User: The target is the urease accessory protein UreE: MLEIYEVIPAQEMQNKQTQLTVELRFDERQKSRHKTQTTCGKDLGWFIERGYVLAHGEGLQSKCGEIITVVAAKESVSEVTAENTHQLMRAAYHLGNRHVPLQVDPTKLAYLHDHVLDDMVRGLGLTVTAAQAPFTPESGAYHGTTGHGGGHSHSHGHSHDHHHDHSH
The starting design is a 71-residue minibinder: QTVQEIADRYDDLLFAAIQRIRRRGDPEGYDQLEALLVPLMDDGASDAELFAHYEKAMRFVRRWLAREGRQ

Co-folded model of the target and the binder:
């Protein structure tokens, strides 16, 4: 098994030659401890700093110097489009205020598929389309390090025994 | 205590410990702690198995830190 305790930021990966990749959903990229397989079927596991979210294009470095490139897996997302940028800006504000992990592209927004959020966004007059796509949300977009970052661990069910979708 | 409460208490300590052992240049200590951390990466482990793995890893870290302090 490839054993990972170090992450290489994406900007440092440009000078690295790698032959291994791992495809990870957003929920997997949020785990500080996880075991999975590379795309070629090699076992790998990591134990990294809590709260670190693995980004598309980062490297997982093994003790032996092997580097595995992180690829954001295709997953079920809701894509938001509008006729003008102001509508998108307003939607981004409302989704961000609800601590929704949000991908912000020049002409669209995306979030993990959620029919309740879809209904809210359509109610604002925007277009929501289901897609299977890589999900690369904005990092550090939620209230920084103040207590409002409760969303960093809120998916773990502070108000009840567990949201088993995210429990390990 | 739940496994999540134990993880919240010890994950940061275990991560800091393996980085500290690596920086101190103790390859034997690094390999020993690494072997104790691998079982914690397994999503399929039971709560009882995870608790036992945390106990073993923290016992090693406490002994390692005690030896370091006696330099």
């Amino acid at each position: 098994m490839l054993e990972i305790y170090e992450v290489i930021p994406a900007q440092e990966m440009q000078n690295k030659q790698t032959q291994l990749t791992v495809e990870l959903r957003f929920d997997e990229r949020q785990k500080s401890r996880h075991k999975t397989q590379t795309t070629c079927g090699k076992d790998l596991g990591w134990f990294i700093e809590r709260g670190y979210v693995l980004a598309h294009g980062e490297g997982l470095q093994s003790k032996c110097g092997e580097i595995i490139t992180v690829v954001a897996a295709k997953e079920s997302v809701s894509e938001v489009t509008a006729e003008n940028t102001h509508q998108l800006m307003r939607a981004a504000y409302h989704l961000g205020n609800r601590h929704v992990p949000l991908q912000v592209d020049p002409t669209k927004l995306a979030y993990l598929h959620d029919h309740v959020l879809d209904d809210m966004v359509r109610g604002l007059g925007l277009t929501v389309t289901a897609a299977q796509a890589p999900f690369t949300p904005e990092s550090g977009a939620y209230h920084g390090t103040t207590g409002h970052g409760g969303g960093h661990s809120h998916s773990h069910g502070h108000s009840h025994d567990h949201h088993h979708d995210h429990s390990h | 205590q739940t496994v999540q409460e134990i993880a919240d208490r010890y994950d940061d300590l275990l991560f800091a410990a393996i980085q500290r052992i690596r920086r101190r240049g103790d390859p034997e200590g690094y390999d020993q702690l690494e072997a104790l951390l691998v079982p914690l990466m397994d999503d399929g482990a039971s709560d009882a198995e995870l608790f036992a793995h945390y106990e073993k890893a923290m016992r090693f870290v406490r002994r390692w830190l005690a030896r370091e302090g006696r330099q």
Where do they meet?

Reply: The binder's first two helices lie across target strands and loops. Target Y5 and F47 offer an aromatic surface, bordered by charged residues including E3, E6, R33, R50 and K63. All structures and binding changes here are computed, not measured.

User: Does L40V+D43N sacrifice predicted binding strength?

Reply: Yes, predicted strength drops. In helix 2, binder V40 keeps leucine's contact with target F47 and its backbone hydrogen bond to R33. In the following loop, binder N43 still hydrogen-bonds to target H34 and adds a bond to the K35 backbone, but loses aspartate's salt bridge to K31. The missing charge may matter, though neither swap is isolated. The starting design remains the parent sequence.

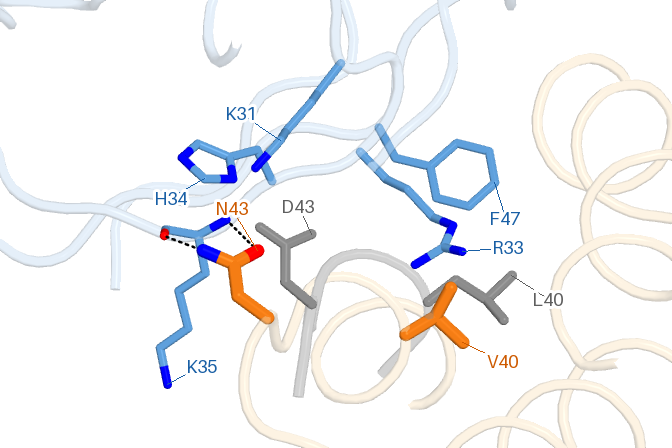
L40V+D43N near target K31, R33, H34, K35 and F47, with old side chains gray, new ones orange and target residues blue. The close-ups each come from a single predicted structure, whose polar contacts are dashed; a bond that most other predictions lack is treated as absent in the text.

User: How does L13I rate as a modification?

Reply: Beneficial, the predictions suggest, so it joins the parent sequence. Neither leucine nor isoleucine at this helix 1 position touches the target steadily, and binder D8 loses its packing against target R50. The contacts don't explain the gain.

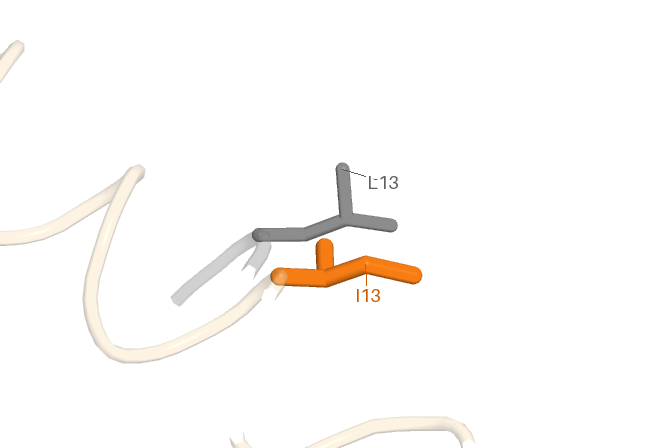
L13I, with no target residue close enough to be drawn.

User: Will the target be bound less tightly after L37M+M41K?

Reply: Yes, far less tightly, by prediction. In helix 2 of the parent sequence, L37 rests against target Y5 and F47, while binder M41 covers target Y5, G45 and W46 and pairs its backbone with that of K35. The mutant cannot be placed reliably, so its contacts are unknown. Burying lysine's charge could be costly, but L37M may contribute too.

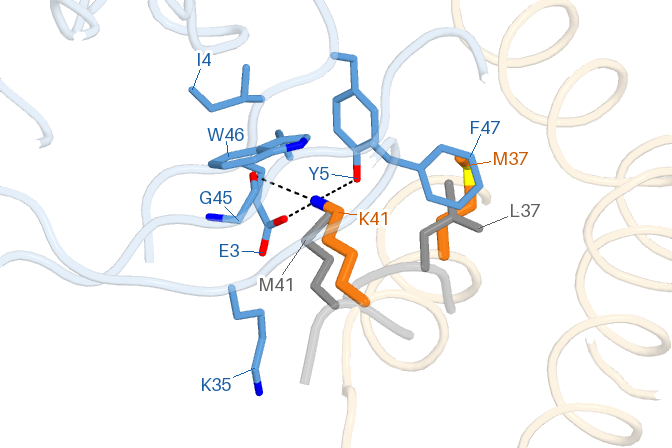
L37M+M41K beside target Y5, K35, G45, W46 and F47.

User: Should A7F+R22K go into the affinity-maturation round?

Reply: Yes; the pair is predicted to boost binding, and both helix 1 swaps enter the parent sequence. Binder A7 only grazes target R33 and R50, and F7 finds no lasting contact. Binder K22 keeps arginine's salt bridge to target E6, while binder D8 settles against target R50 again. That recovered packing may help, but neither swap can take the credit alone.

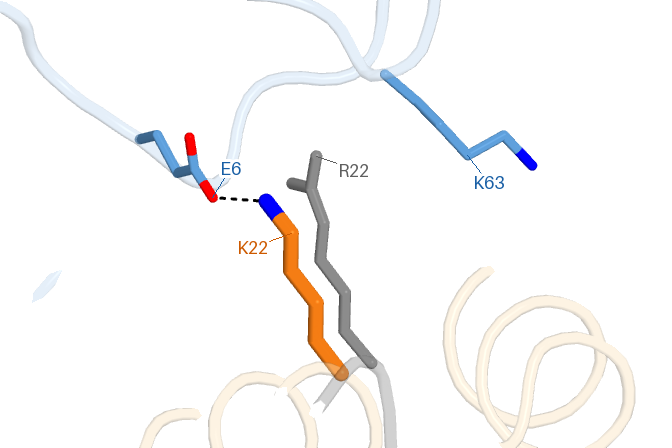
R22K with target E6 and K63.

User: Does V38K+L40Y cost any modelled strength?

Reply: Yes, the modelled loss is large. In helix 2, binder K38 touches target M1 and E3 just as valine does. Binder Y40 retains the backbone hydrogen bond to target R33 but gives up the contact with F47. Tyrosine may fit poorly in leucine's space, although the new lysine could share the blame.

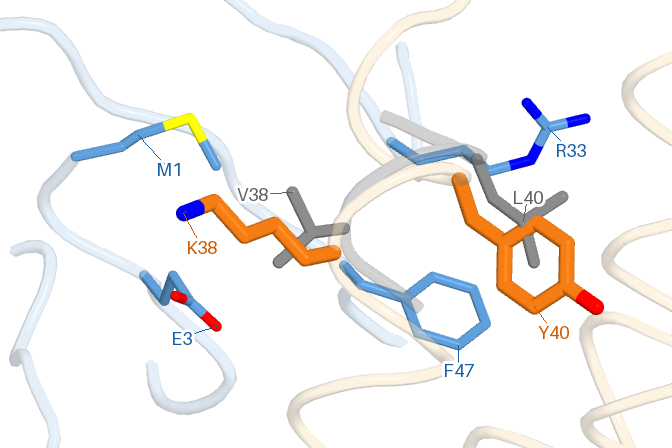
V38K+L40Y among target M1, E3, R33 and F47.

User: Rate F15W for its effect on binding.

Reply: Most likely neutral, as computed, so the parent sequence keeps F15. Either ring on helix 1 lies against target F47, I48 and E49, which suggests room for a larger aromatic. Other contacts are traded: binder I18 and Q19 lose their hold on target Y5, for example, while binder E34 gains a backbone hydrogen bond to it.

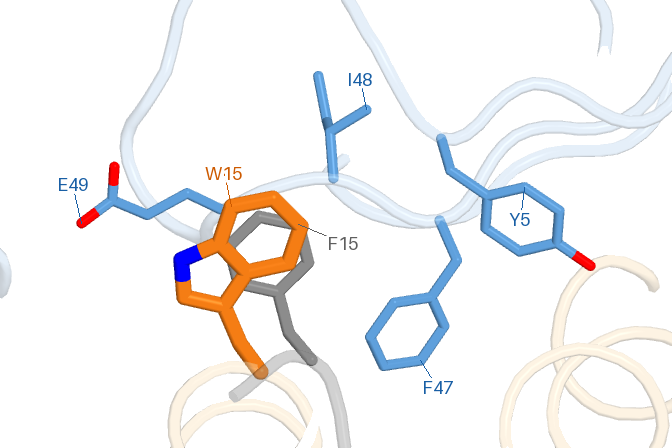
F15W alongside target Y5, F47, I48 and E49.

User: Is the target held less tightly with D42K?

Reply: No, it is expected to be held about as tightly, and D42 stays. This binder loop position only brushes target K35, whether it carries aspartate or lysine. That is probably too marginal a contact for a charge reversal to matter.

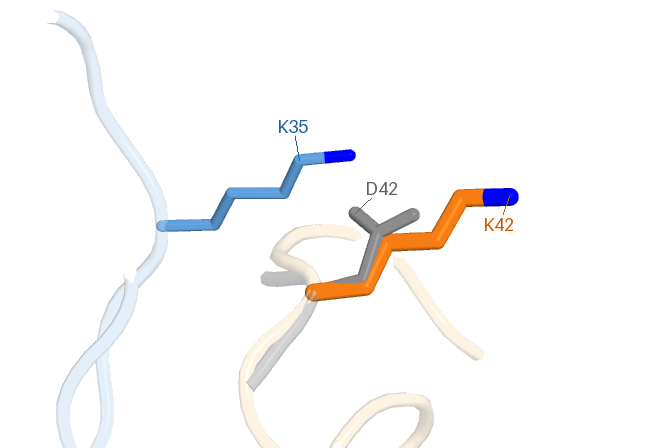
D42K next to target K35.

User: Does M41Y belong in affinity maturation?

Reply: No; it is predicted to undermine binding. Binder Y41 keeps methionine's contacts with target Y5, G45 and W46, adds H34 and F47, and hydrogen-bonds to Y5. However, the backbone pairing with target K35 disappears, and binder L40 comes off target F47. The rigid ring may make its extra contacts at its neighbor's expense.

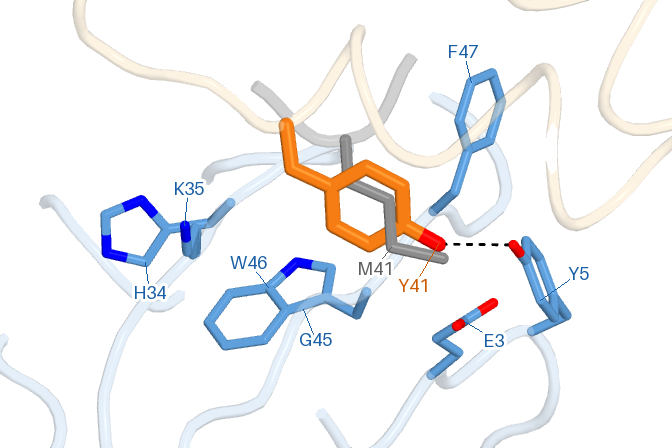
M41Y amid target Y5, H34, K35, G45, W46 and F47.

User: Is predicted strength sacrificed with L40E?

Reply: Yes, predicted strength falls sharply. Binder E40 makes no steady contact, losing both leucine's packing against target F47 and the backbone bond to R33. The binder shifts, its M41 loses target Y5 and the K35 backbone pairing, and its D8 loses a backbone hydrogen bond to target R50. This single swap suggests that leucine helps seat the binder, in a nonpolar spot that suits a carboxylate badly.

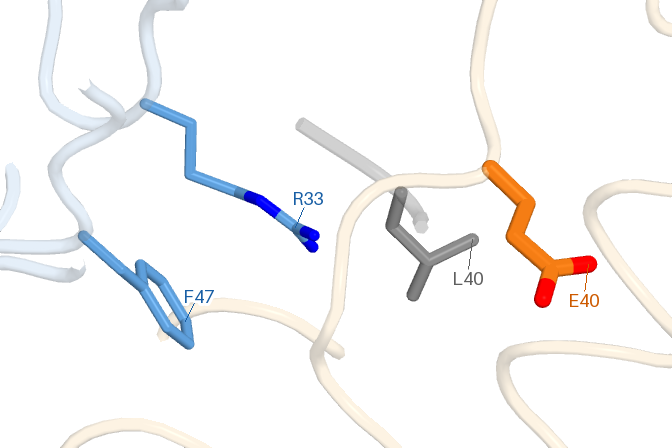
L40E with target R33 and F47.

User: How would you rate D11N+L50E?

Reply: Harmful, most likely, on the predictions. In helix 1, binder D11 forms a salt bridge with target R33 and touches F47 and R50; asparagine keeps only the F47 contact. In helix 3, binder L50 scarcely reaches target R33, whereas E50 forms a salt bridge with it. The new bridge may not make up for what aspartate supplies, but the swaps' effects cannot be separated.

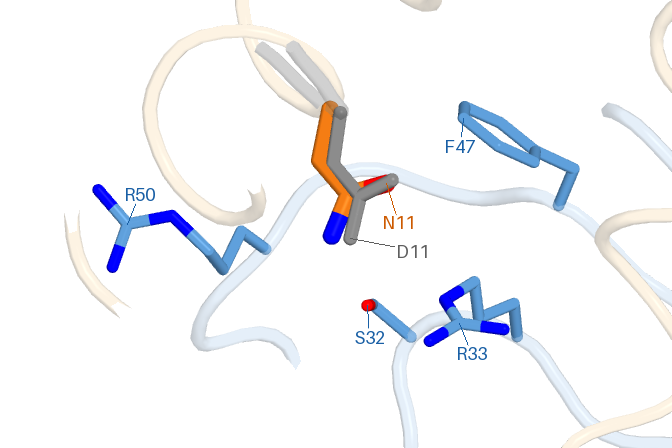
D11N near target S32, R33, F47 and R50.

User: Will D12Y+L40W loosen the hold on the target?

Reply: Yes, the computed hold is much looser. In the parent sequence, D12 on helix 1 leans against target R50 and pairs with its charge, and binder L40 meets target R33 and F47. The mutant has no trustworthy arrangement to read contacts from. Tyrosine cannot make that salt bridge and tryptophan may be too bulky, so either could be responsible.

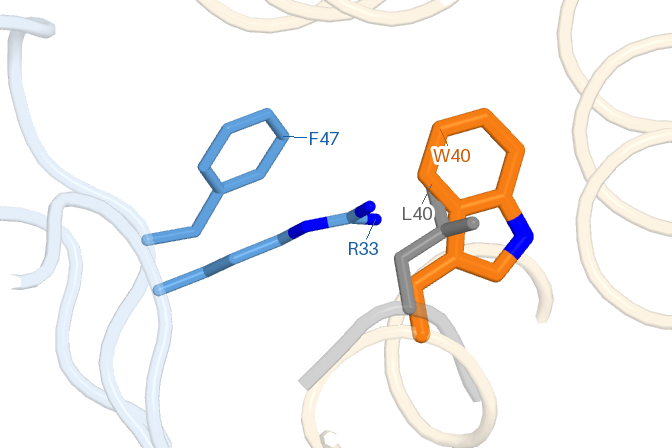
L40W beside target R33 and F47.

User: Should F15K be taken into affinity maturation?

Reply: No; it weakens predicted binding severely. Binder K15 still touches target I48 and E49 and adds a hydrogen bond to the Y5 backbone, but phenylalanine's contact with F47 is gone. Since tryptophan keeps that contact and is tolerated, an aromatic face seems to be worth more here than a new polar bond.

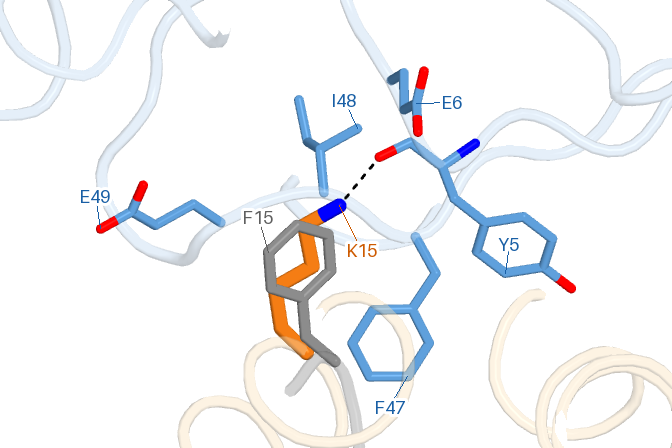
F15K among target Y5, E6, F47, I48 and E49.

User: Does E34A give up computed binding strength?

Reply: No, computed strength improves, and the swap passes into the parent sequence. Binder E34, in helix 2, touches target Y5 and forms a salt bridge with K63, but also sits against the negatively charged E3. Binder A34 drops the E3 and K63 contacts, stays against target Y5 and gains a backbone hydrogen bond to it. Relief of the repulsion, perhaps with closer seating, plausibly outweighs the lost bridge.

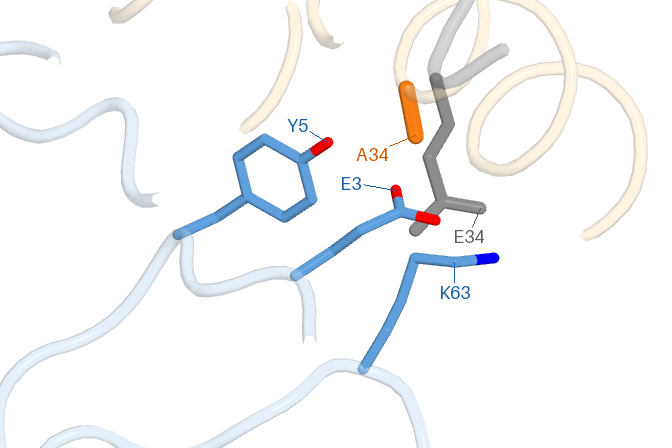
E34A with target E3, Y5 and K63.

User: What rating does M41V get?

Reply: Probably neutral for predicted binding, so M41 stays. Binder V41 keeps the contact with target G45 and touches H34, K35 and F47 in place of Y5 and W46. The backbone pairing with target K35 goes, as does the salt bridge from binder D43 to target K31. Neither therefore looks essential, which suggests tyrosine's trouble at this position has more to do with bulk.

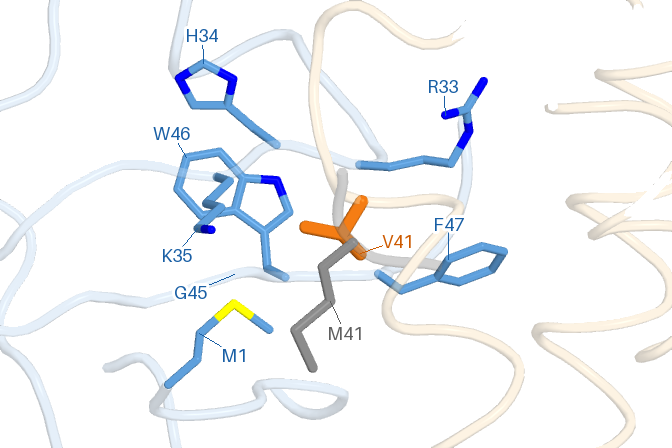
M41V amid target H34, K35, G45, W46 and F47.

User: Will the target be bound less tightly after F15R+L37N?

Reply: Yes, much less tightly in the predictions. Binder R15 keeps phenylalanine's neighbors, adding a hydrogen bond to the target I48 backbone and a salt bridge to E49, but comes near the like charge of R50. Binder N37 exchanges leucine's packing against target Y5 and F47 for hydrogen bonds to Y5 and R33. The binder moves, and its L40 leaves target F47. Together, these polar groups appear to be poor substitutes for nonpolar cover.

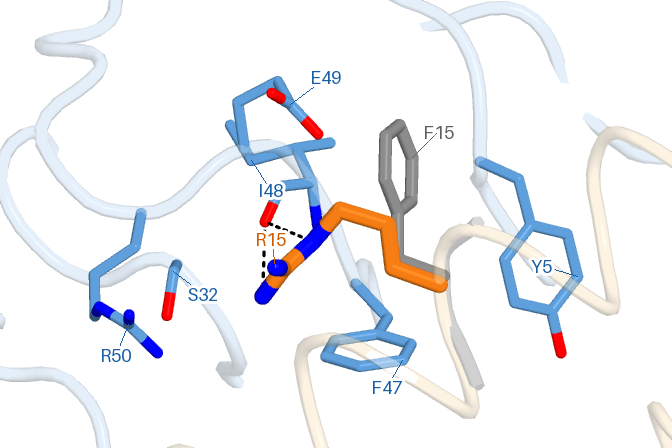
F15R near target Y5, F47, I48, E49 and R50.

User: Should Y54Q go into the maturation round?

Reply: Optional; modelled binding seems unaffected, and the parent sequence keeps Y54. That helix 3 tyrosine hydrogen-bonds to target R33, while glutamine makes no persistent contact. Binder D11 gains packing against target R33, which may compensate, or the bond may simply contribute little.

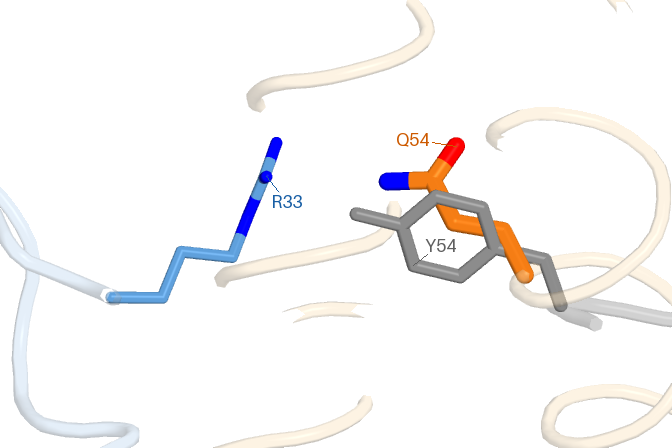
Y54Q beside target R33.

User: Which design comes out best overall?

Reply: The one carrying A7F+L13I+R22K+E34A: QTVQEIFDRYDDILFAAIQRIKRRGDPEGYDQLAALLVPLMDDGASDAELFAHYEKAMRFVRRWLAREGRQ
It is predicted to bind far better than the starting design, and its interface is modelled with confidence.

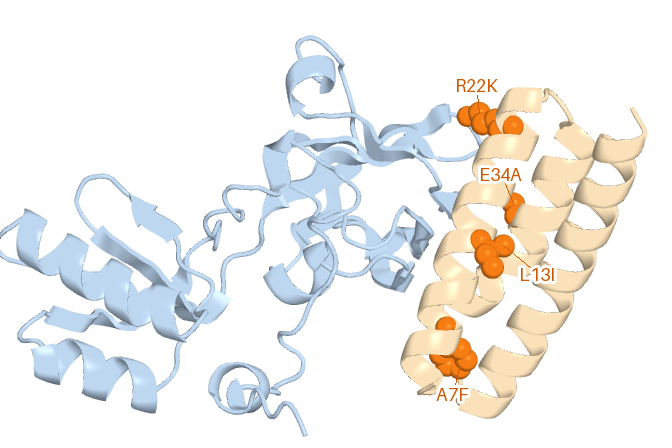
The whole final complex, with the target pale blue, the binder pale orange and side chains that differ from the start as orange spheres.

User: What does this target want from a binder?

Reply: The predictions favor nonpolar cover over target Y5 and F47: an aromatic at binder position 15 and leucine at 40, accompanied by L14, I18 and L37, with methionine or valine at 41. Around that core, the favored design pairs binder D8 and D12 with target R50, binder D11 with target R33, binder K22 with target E6, and binder D31 with target K63. At binder position 34, alanine is preferred to a glutamate close to target E3.

Binder I13 and the F7 and K22 pair are also favored, without a clear structural reason, while positions 42 and 54 tolerate the swaps tried. The predictions argue against lysine at 15, glutamate at 40 and tyrosine at 41. Less certainly, because the evidence comes from paired swaps, they also discourage large rings at 40 and a polar side chain at 37.